Mutations in a minibinder against a DUF4440 domain-containing protein

The target is a DUF4440 domain-containing protein from Pseudomonadota.

Target sequence: MQTANAATPQEEASAFFLKFAAAQNAHDIAAVRALLWDSPDFLWVTRGVQIRGAKAALDNFSSYYSGTWQLEPEMDKLSVRALTADTMQILVPVVFTRGNPGQTPQKAKFLISQTLIRAADGWHVATILPVADTQLK

Starting binder sequence: MPDYTPEEVEAARERARELLEMKARGELPDPDDAFEVARILAQHPEGWRALYALASIYMSSEFRGRYPKATRLFDGLIETREEALRRFEAAQ

Computed backbone of the complex, before any changes:
């Protein structure tokens, strides 16, 4: 048996976030849906608004796809805390390019926190919490 | 098993750090150089951290726009690594 290293929390978190960012950059709602924890307890807080449940989150992402919505994660700065065998927390700086249709997109950098929950079919994001704008440090 | 010695893998890790410093300075690294480093790291069990850190380069909109062919090769490398991890987990 080839004994490539068993996946570490850091490797699993990195693979998950790359997949999440790629799905977002492709504006691929089905791929994003597969990565969200399918629970009414899913939470995304953005601009002070609480988006609860995977359906509401998908509706919100889908509305962003009508304009510019692109993520450039700084993967070399991704950190992870394995809280339990089935729960881990990611912290990663991400440069977002965002804009409504017909408007010049703007770049902004956020420190993104995600909590991941393991299911039988892999990891899913249960919370998405932007942390303080790192541009003000 | 990997085709590379531990010394070659460590050199690739050092090179990956240099490429990330280029990006931090606003420079785009040579896509062939970045891909070769990534290929070495993807084949070695202990190269994964550096491999995923290099994604900071190939996920940037500037790199993907300028080097679309190289971007597809990077995406394939990551997909292959992900597939291997999935098969390993299924066998456990």
């Amino acid at each position: 048996m080839q004994t490539a290293n068993a996946a570490t929390p850091q490797e699993e978190a990195s693979a998950f976030f790359l997949k999440f960012a790629a799905a977002q950059n492709a504006h691929d709602i089905a791929a994003v849906r597969a990565l969200l924890w399918d629970s009414p307890d899913f939470l995304w807080v953005t601009r002070g608004v609480q988006i609860r449940g995977a359906k509401a989150a998908l509706d919100n992402f889908s509305s962003y796809y009508s304009g510019t919505w692109q993520l450039e994660p700084e993967m070399d700065k991704l950190s992870v805390r394995a809280l339990t065998a089935d729960t881990m927390q990611i912290l990663v700086p991400v440069v977002f390019t965002r804009g409504n249709p017909g408007q010049t997109p703007q770049k902004a950098k956020f420190l993104i926190s995600q909590t991941l929950i393991r299911a039988a079919d892999g990891w899913h994001v249960a919370t998405i919490l932007p942390v303080a704008d790192t541009q003000l440090k | 098993m990997p085709d590379y010695t531990p010394e070659e893998v460590e050199a690739a890790r050092e090179r990956a750090r240099e490429l990330l410093e280029m990006k931090a300075r606003g420079e785009l690294p040579d896509p062939d150089d970045a891909f070769e480093v990534a290929r070495i790291l993807a084949q070695h069990p202990e190269g994964w951290r550096a491999l995923y850190a290099l994604a900071s380069i190939y996920m940037s909109s500037e790199f993907r726009g300028r080097y679309p062919k190289a971007t597809r090769l990077f995406d394939g490398l990551i997909e292959t690594r992900e597939e291997a991890l999935r098969r390993f987990e299924a066998a456990q």

All structures and effects described here are computed predictions, and none has been confirmed by experiment.

(1) With aspartate in place of the binder's Trp48 and arginine in place of Ser61, predicted binding is weaker. In the starting design, Trp48 on helix 3 lies against target Thr8, Gln10 and Glu11, while Ser61 on helix 4 hydrogen-bonds to target Glu72. The variant cannot be placed reliably on the target. A carboxylate near Glu11 may be repelled, but this pairing does not separate the two mutations.

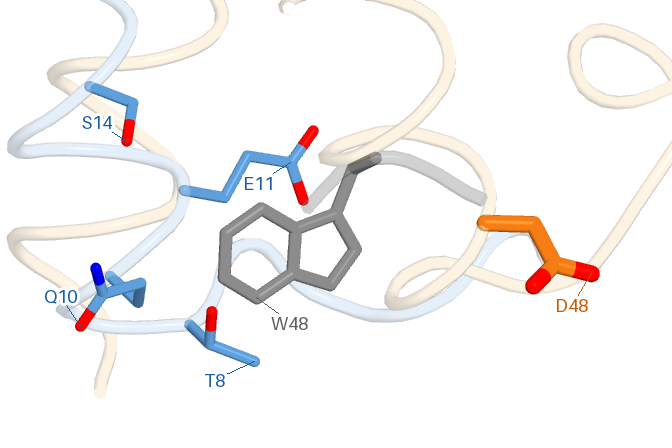
Aspartate in place of Trp48, overlaid on the earlier pose, with the old side chain gray, the new one orange and target Thr8, Gln10, Glu11 and Ser14 blue. Throughout, dashed lines are the polar contacts of just the one model drawn; some don't hold up in repeat predictions, and the text doesn't count them.

(2) Asparagine in place of Glu46, in a binder loop, is predicted to be deleterious. The glutamate has no steady partner on the target, and the variant's pose is uncertain. The mutation removes a negative charge, but no contact explains the result.

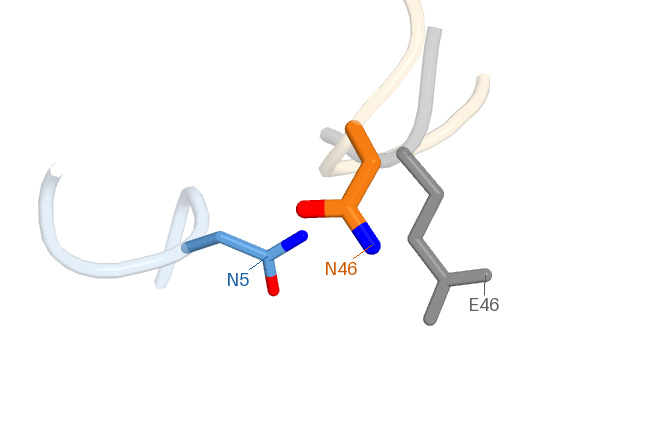
Asparagine in place of Glu46, overlaid on the earlier pose, with target Asn5.

(3) Threonine in place of the neighbouring Pro45 weakens the modelled interaction. The proline rests against target Asn5, whereas the variant has no well-defined binding mode. Proline restricts the backbone, so its loss may loosen the loop as well as alter the contact.

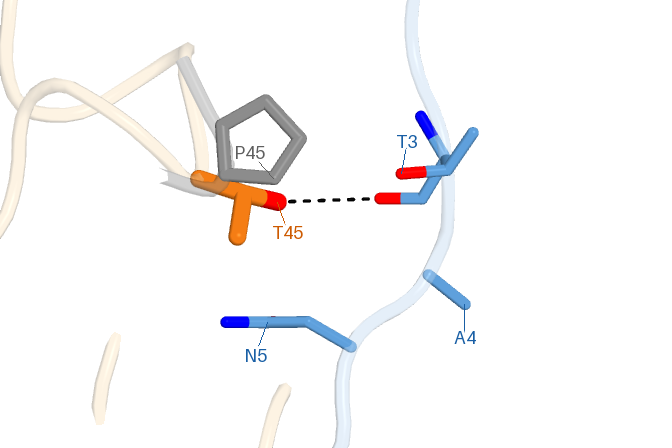
Threonine in place of Pro45, with target Thr3, Ala4 and Asn5.

(4) A variant with histidine in place of loop residue Ser60 is predicted to bind worse. The serine only grazes target Glu72, and no dependable pose emerges with histidine. The contacts leave the loss unexplained.

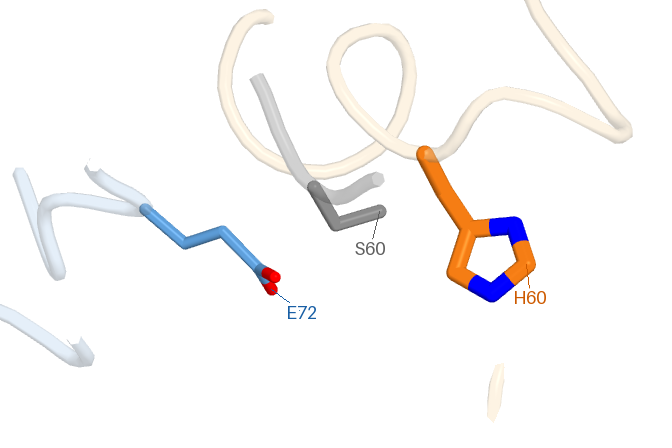
Histidine in place of Ser60, overlaid on the earlier pose, with target Glu72.

(5) With proline in place of Ala55, predicted affinity decreases. The alanine on binder helix 3 fits against the nonpolar target residues Leu18 and Met75, and the variant has no clear placement. Proline lacks the amide hydrogen needed within a helix and probably distorts this one. The starting design remains the current lead.

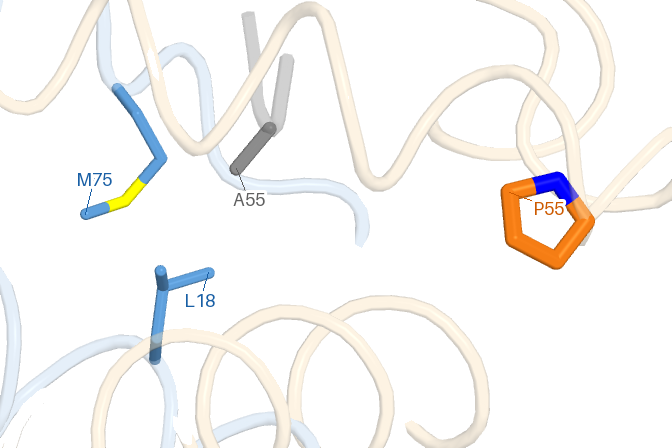
Proline in place of Ala55, overlaid on the earlier pose, with target Leu18 and Met75.

(6) Leucine in place of Phe88, on binder helix 5, makes predicted binding much stronger. The phenylalanine has no steady target contact, while leucine meets target Ala6. Elsewhere, binder Glu89 gains a salt bridge to target Arg118, and binder Arg86 comes near the like charge of target Lys19. One small nonpolar contact seems too little for so large a gain, and removing the ring may instead help the helix settle against the target. This variant becomes the current lead.

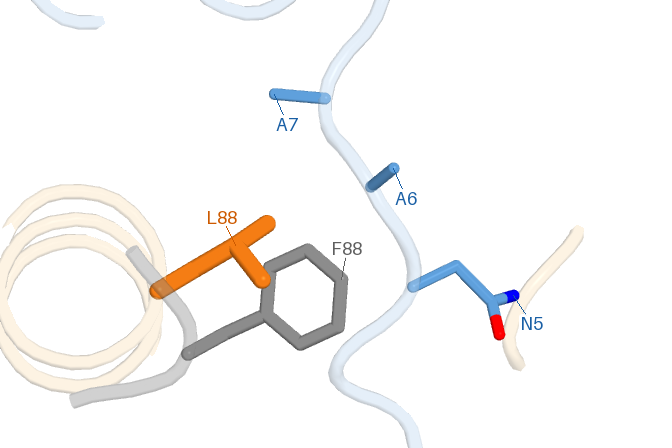
Leucine in place of Phe88, with target Asn5, Ala6 and Ala7.

(7) Methionine in place of Arg81, also on helix 5, is predicted to be strongly deleterious. The arginine forms a salt bridge with target Glu11, and without it the pose is uncertain. Methionine keeps a long, flexible side chain but is neutral, which suggests that the charge matters.

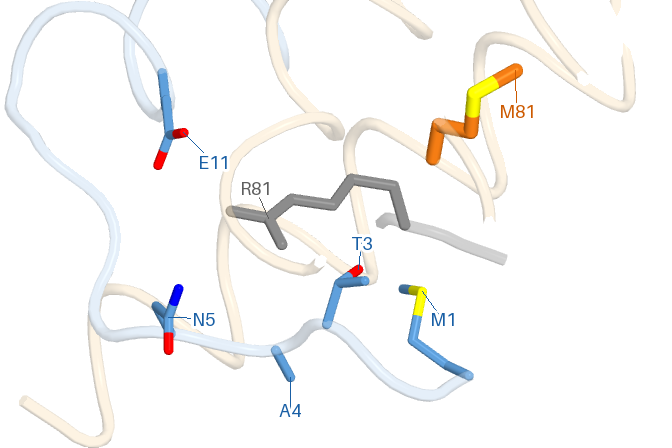
Methionine in place of Arg81, overlaid on the earlier pose, with target Met1, Thr3, Ala4, Asn5 and Glu11.

(8) With methionine in place of Ser56 and proline in place of Arg81, predicted affinity decreases sharply. Ser56 on binder helix 3 touches target Glu74 and hydrogen-bonds to the backbone of Met75 and Asp76, as well as to the Asp76 side chain. Methionine cannot reproduce these bonds, while proline gives up the Glu11 salt bridge and may bend helix 5. The variant has no reliable pose, and either mutation could be responsible.

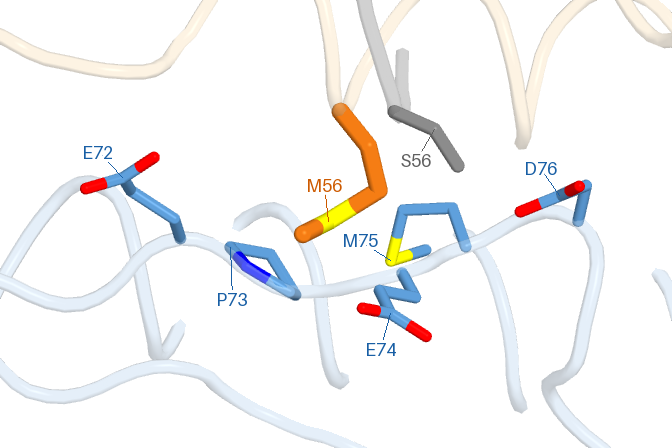
Methionine in place of Ser56, overlaid on the earlier pose, with target Glu72, Pro73, Glu74, Met75 and Asp76.

(9) Alanine in place of Ser60 makes the modelled interaction much weaker. The serine's contact with target Glu72 is marginal, yet the variant cannot be positioned with confidence. Since both a larger and a smaller residue fare worse here, the serine hydroxyl may help shape the binder's own loop.

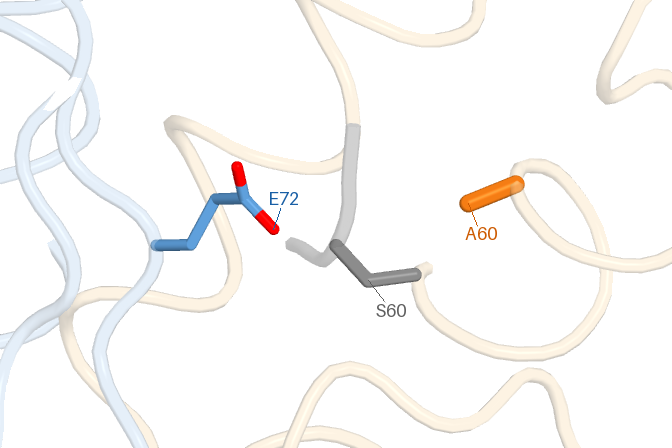
Alanine in place of Ser60, overlaid on the earlier pose, with target Glu72.

(10) Glycine in place of Leu88 is predicted to be neutral. The contact with target Ala6 disappears, and binder Arg49 now lies against target Gln10. Leucine's own packing thus seems dispensable, consistent with the earlier gain coming from the removal of phenylalanine. The current lead keeps Leu88.

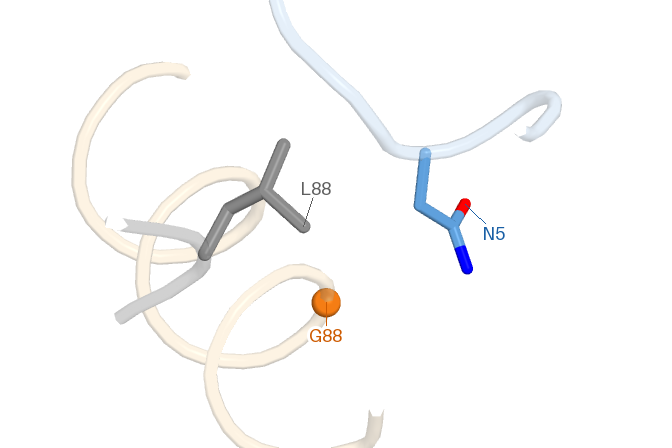
Glycine in place of Leu88, with the old binder overlaid on the new pose and target Asn5 shown.

(11) With glutamate in place of Thr80 and arginine in place of Leu88, both on helix 5, predicted affinity increases. Position 80 has no steady target contact before or after. Arg88 replaces leucine's nonpolar contact with hydrogen bonds to the backbone of target Ala4 and Ala6 and a salt bridge to Glu11, interactions well suited to a guanidinium group. The pose also shifts: binder Lys23 pairs with target Glu72, Trp48 reaches target Ser14, and Met59 reaches target Ala22. Meanwhile, binder Ala55 leaves target Leu18 and Met75, and Ser56 loses its bond to the Met75 backbone. The gain cannot be assigned to either mutation alone, and both pass into the current lead.

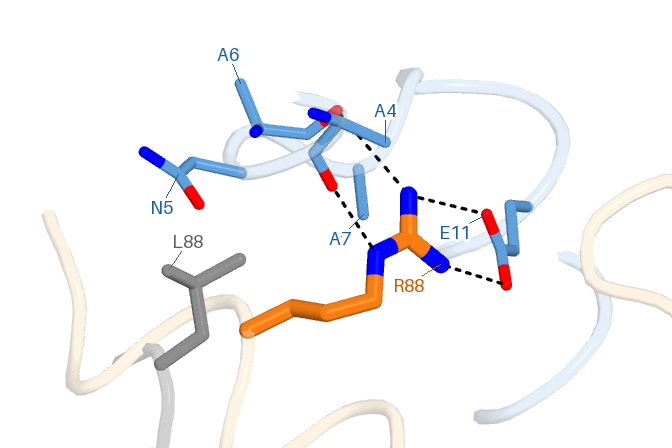
Arginine in place of Leu88, with target Ala4, Asn5, Ala6, Ala7 and Glu11.

(12) A variant with arginine in place of Lys23, on helix 1, is predicted to bind much worse. The salt bridge to target Glu72 is lost, arginine finds no other steady partner, and binder Ser60 also loses touch with Glu72. The charge is unchanged, so the bulkier end of arginine may fit poorly in this pose.

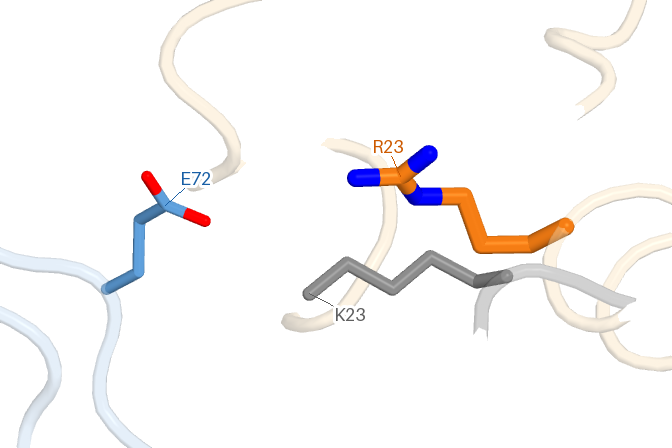
Arginine in place of Lys23, with target Glu72.

(13) Lysine in place of Arg88 greatly weakens predicted binding. Where arginine bonds to target Ala4, Ala6 and Glu11, lysine merely brushes Asn5. Binder Ala55 regains target Leu18, but Trp48 parts from target Ser14 and Glu82 from target Lys19. Positive charge alone appears insufficient, perhaps because a single ammonium group cannot span the same partners.

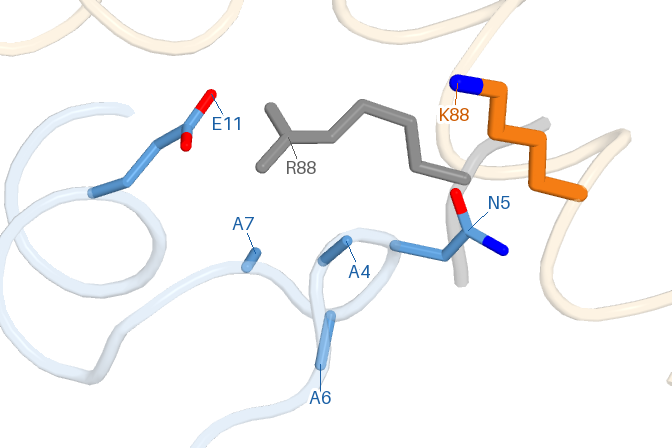
Lysine in place of Arg88, with target Ala4, Asn5, Ala6, Ala7 and Glu11.

(14) Arginine in place of Ser61, this time alone, leaves predicted affinity about the same. In the current lead the serine only skims target Lys107, whereas arginine lies against target Gln70 and Thr97. Binder Arg49 gains target Gln10, and Glu82 loses target Lys19. This tolerance points to Asp48 as the likelier problem in variant 1, although the background differs. The mutation is not kept.

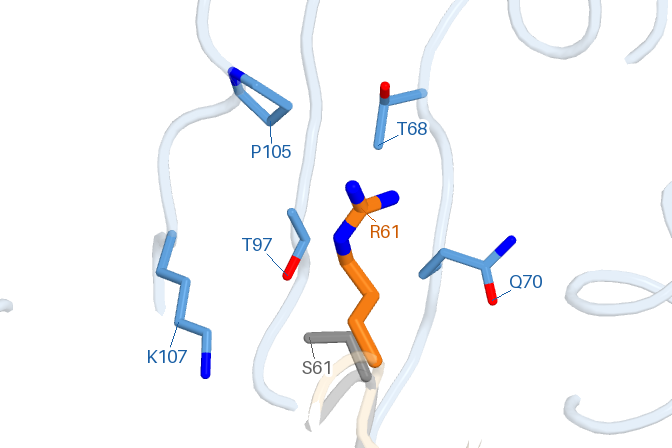
Arginine in place of Ser61, with target Thr68, Gln70, Thr97, Pro105 and Lys107.

(15) With glycine in place of Trp48, the modelled interaction gets stronger. The indole covers target Gln10, Glu11 and Ser14, while glycine scarcely reaches Glu11. Other binder residues gain contacts: Arg49 with target Gln10, Tyr52 with target Glu11, and Leu20 with target Asp76. Binder Met59 leaves target Ala22, and both Lys23 and Ser60 lose their contacts with target Glu72, so the Lys23 salt bridge appears not to be essential. Removing the large ring may let helix 3 seat more favorably. Gly48 joins the current lead.

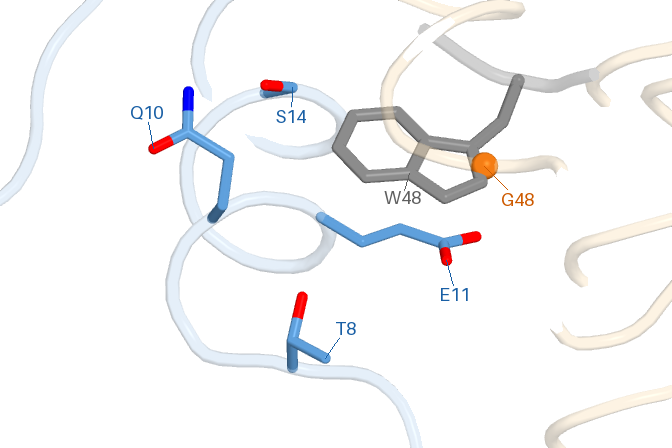
Glycine in place of Trp48, with target Thr8, Gln10, Glu11 and Ser14.

(16) Asparagine in place of Arg64, on binder helix 4, is predicted to be deleterious. Arginine hydrogen-bonds to target Gln70, while asparagine makes no steady contact, probably because it is too short. A salt bridge between binder Glu82 and target Lys19 also disappears. The current lead retains Arg64.

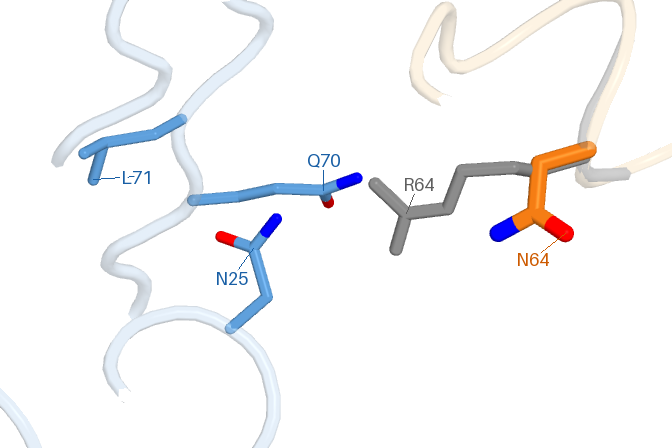
Asparagine in place of Arg64, with target Asn25, Gln70 and Leu71.

(17) With leucine in place of Arg88, predicted binding is essentially unchanged. In the current lead, arginine rests on target Asn5 and hydrogen-bonds to it, having left its earlier partners. Leucine makes only glancing contact with target Ala4 and Asn5, and binder Glu82 loses its salt bridge to target Lys19. Any advantage of arginine therefore seems to depend on the pose and the surrounding sequence. The mutation is not carried forward.

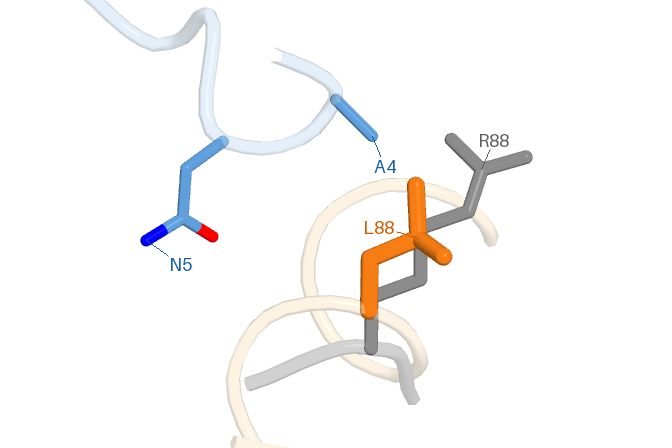
Leucine in place of Arg88, with target Ala4 and Asn5.

The best design overall is variant 15, with glycine in place of Trp48, glutamate in place of Thr80 and arginine in place of Phe88. It is predicted to bind much better than the starting design, and its interface is modelled with confidence.

Final binder sequence: MPDYTPEEVEAARERARELLEMKARGELPDPDDAFEVARILAQHPEGGRALYALASIYMSSEFRGRYPKATRLFDGLIEEREEALRRREAAQ

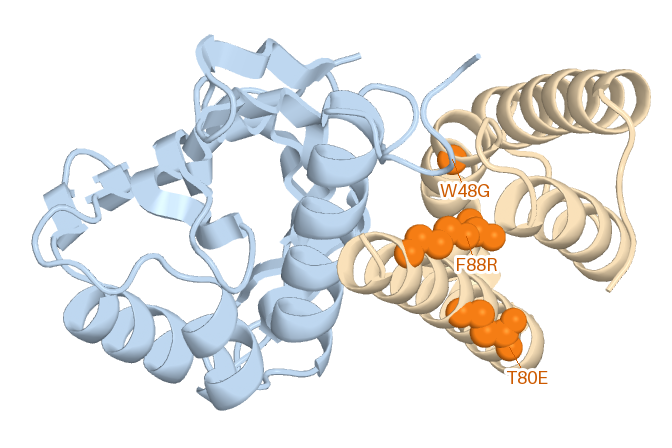
The whole final complex, with the target pale blue, the binder pale orange and the side chains that differ from the start as orange spheres.

The predictions favor a binder that covers the nonpolar surface around target Leu18 with the aromatic Tyr52, the small Ala55 and the hydrophobic Met59 and Ile78, although of these only Ala55 is probed by mutation. Beside that patch, the small hydroxyl side chain of Ser56 suits target Met75 and Asp76. Long, basic side chains are favored at binder position 81, opposite target Glu11, and at position 64, opposite target Gln70. Binder Ser61 and Glu82 add polar contacts with target Glu72 and Lys19, respectively, but seem less critical.

The predictions also favor removing the bulky aromatic residues at binder positions 48 and 88. Glycine serves at 48, where aspartate is suspect, and arginine or leucine serves at 88, where lysine fares poorly. Pro45, Glu46 and Ser60 in the binder's loops are best retained despite their sparse or absent contacts. The changes to avoid are proline within the contacting helices, loss of the charge at 81, and exchanges between lysine and arginine at 23 and 88, which preserve charge yet sharply reduce predicted affinity.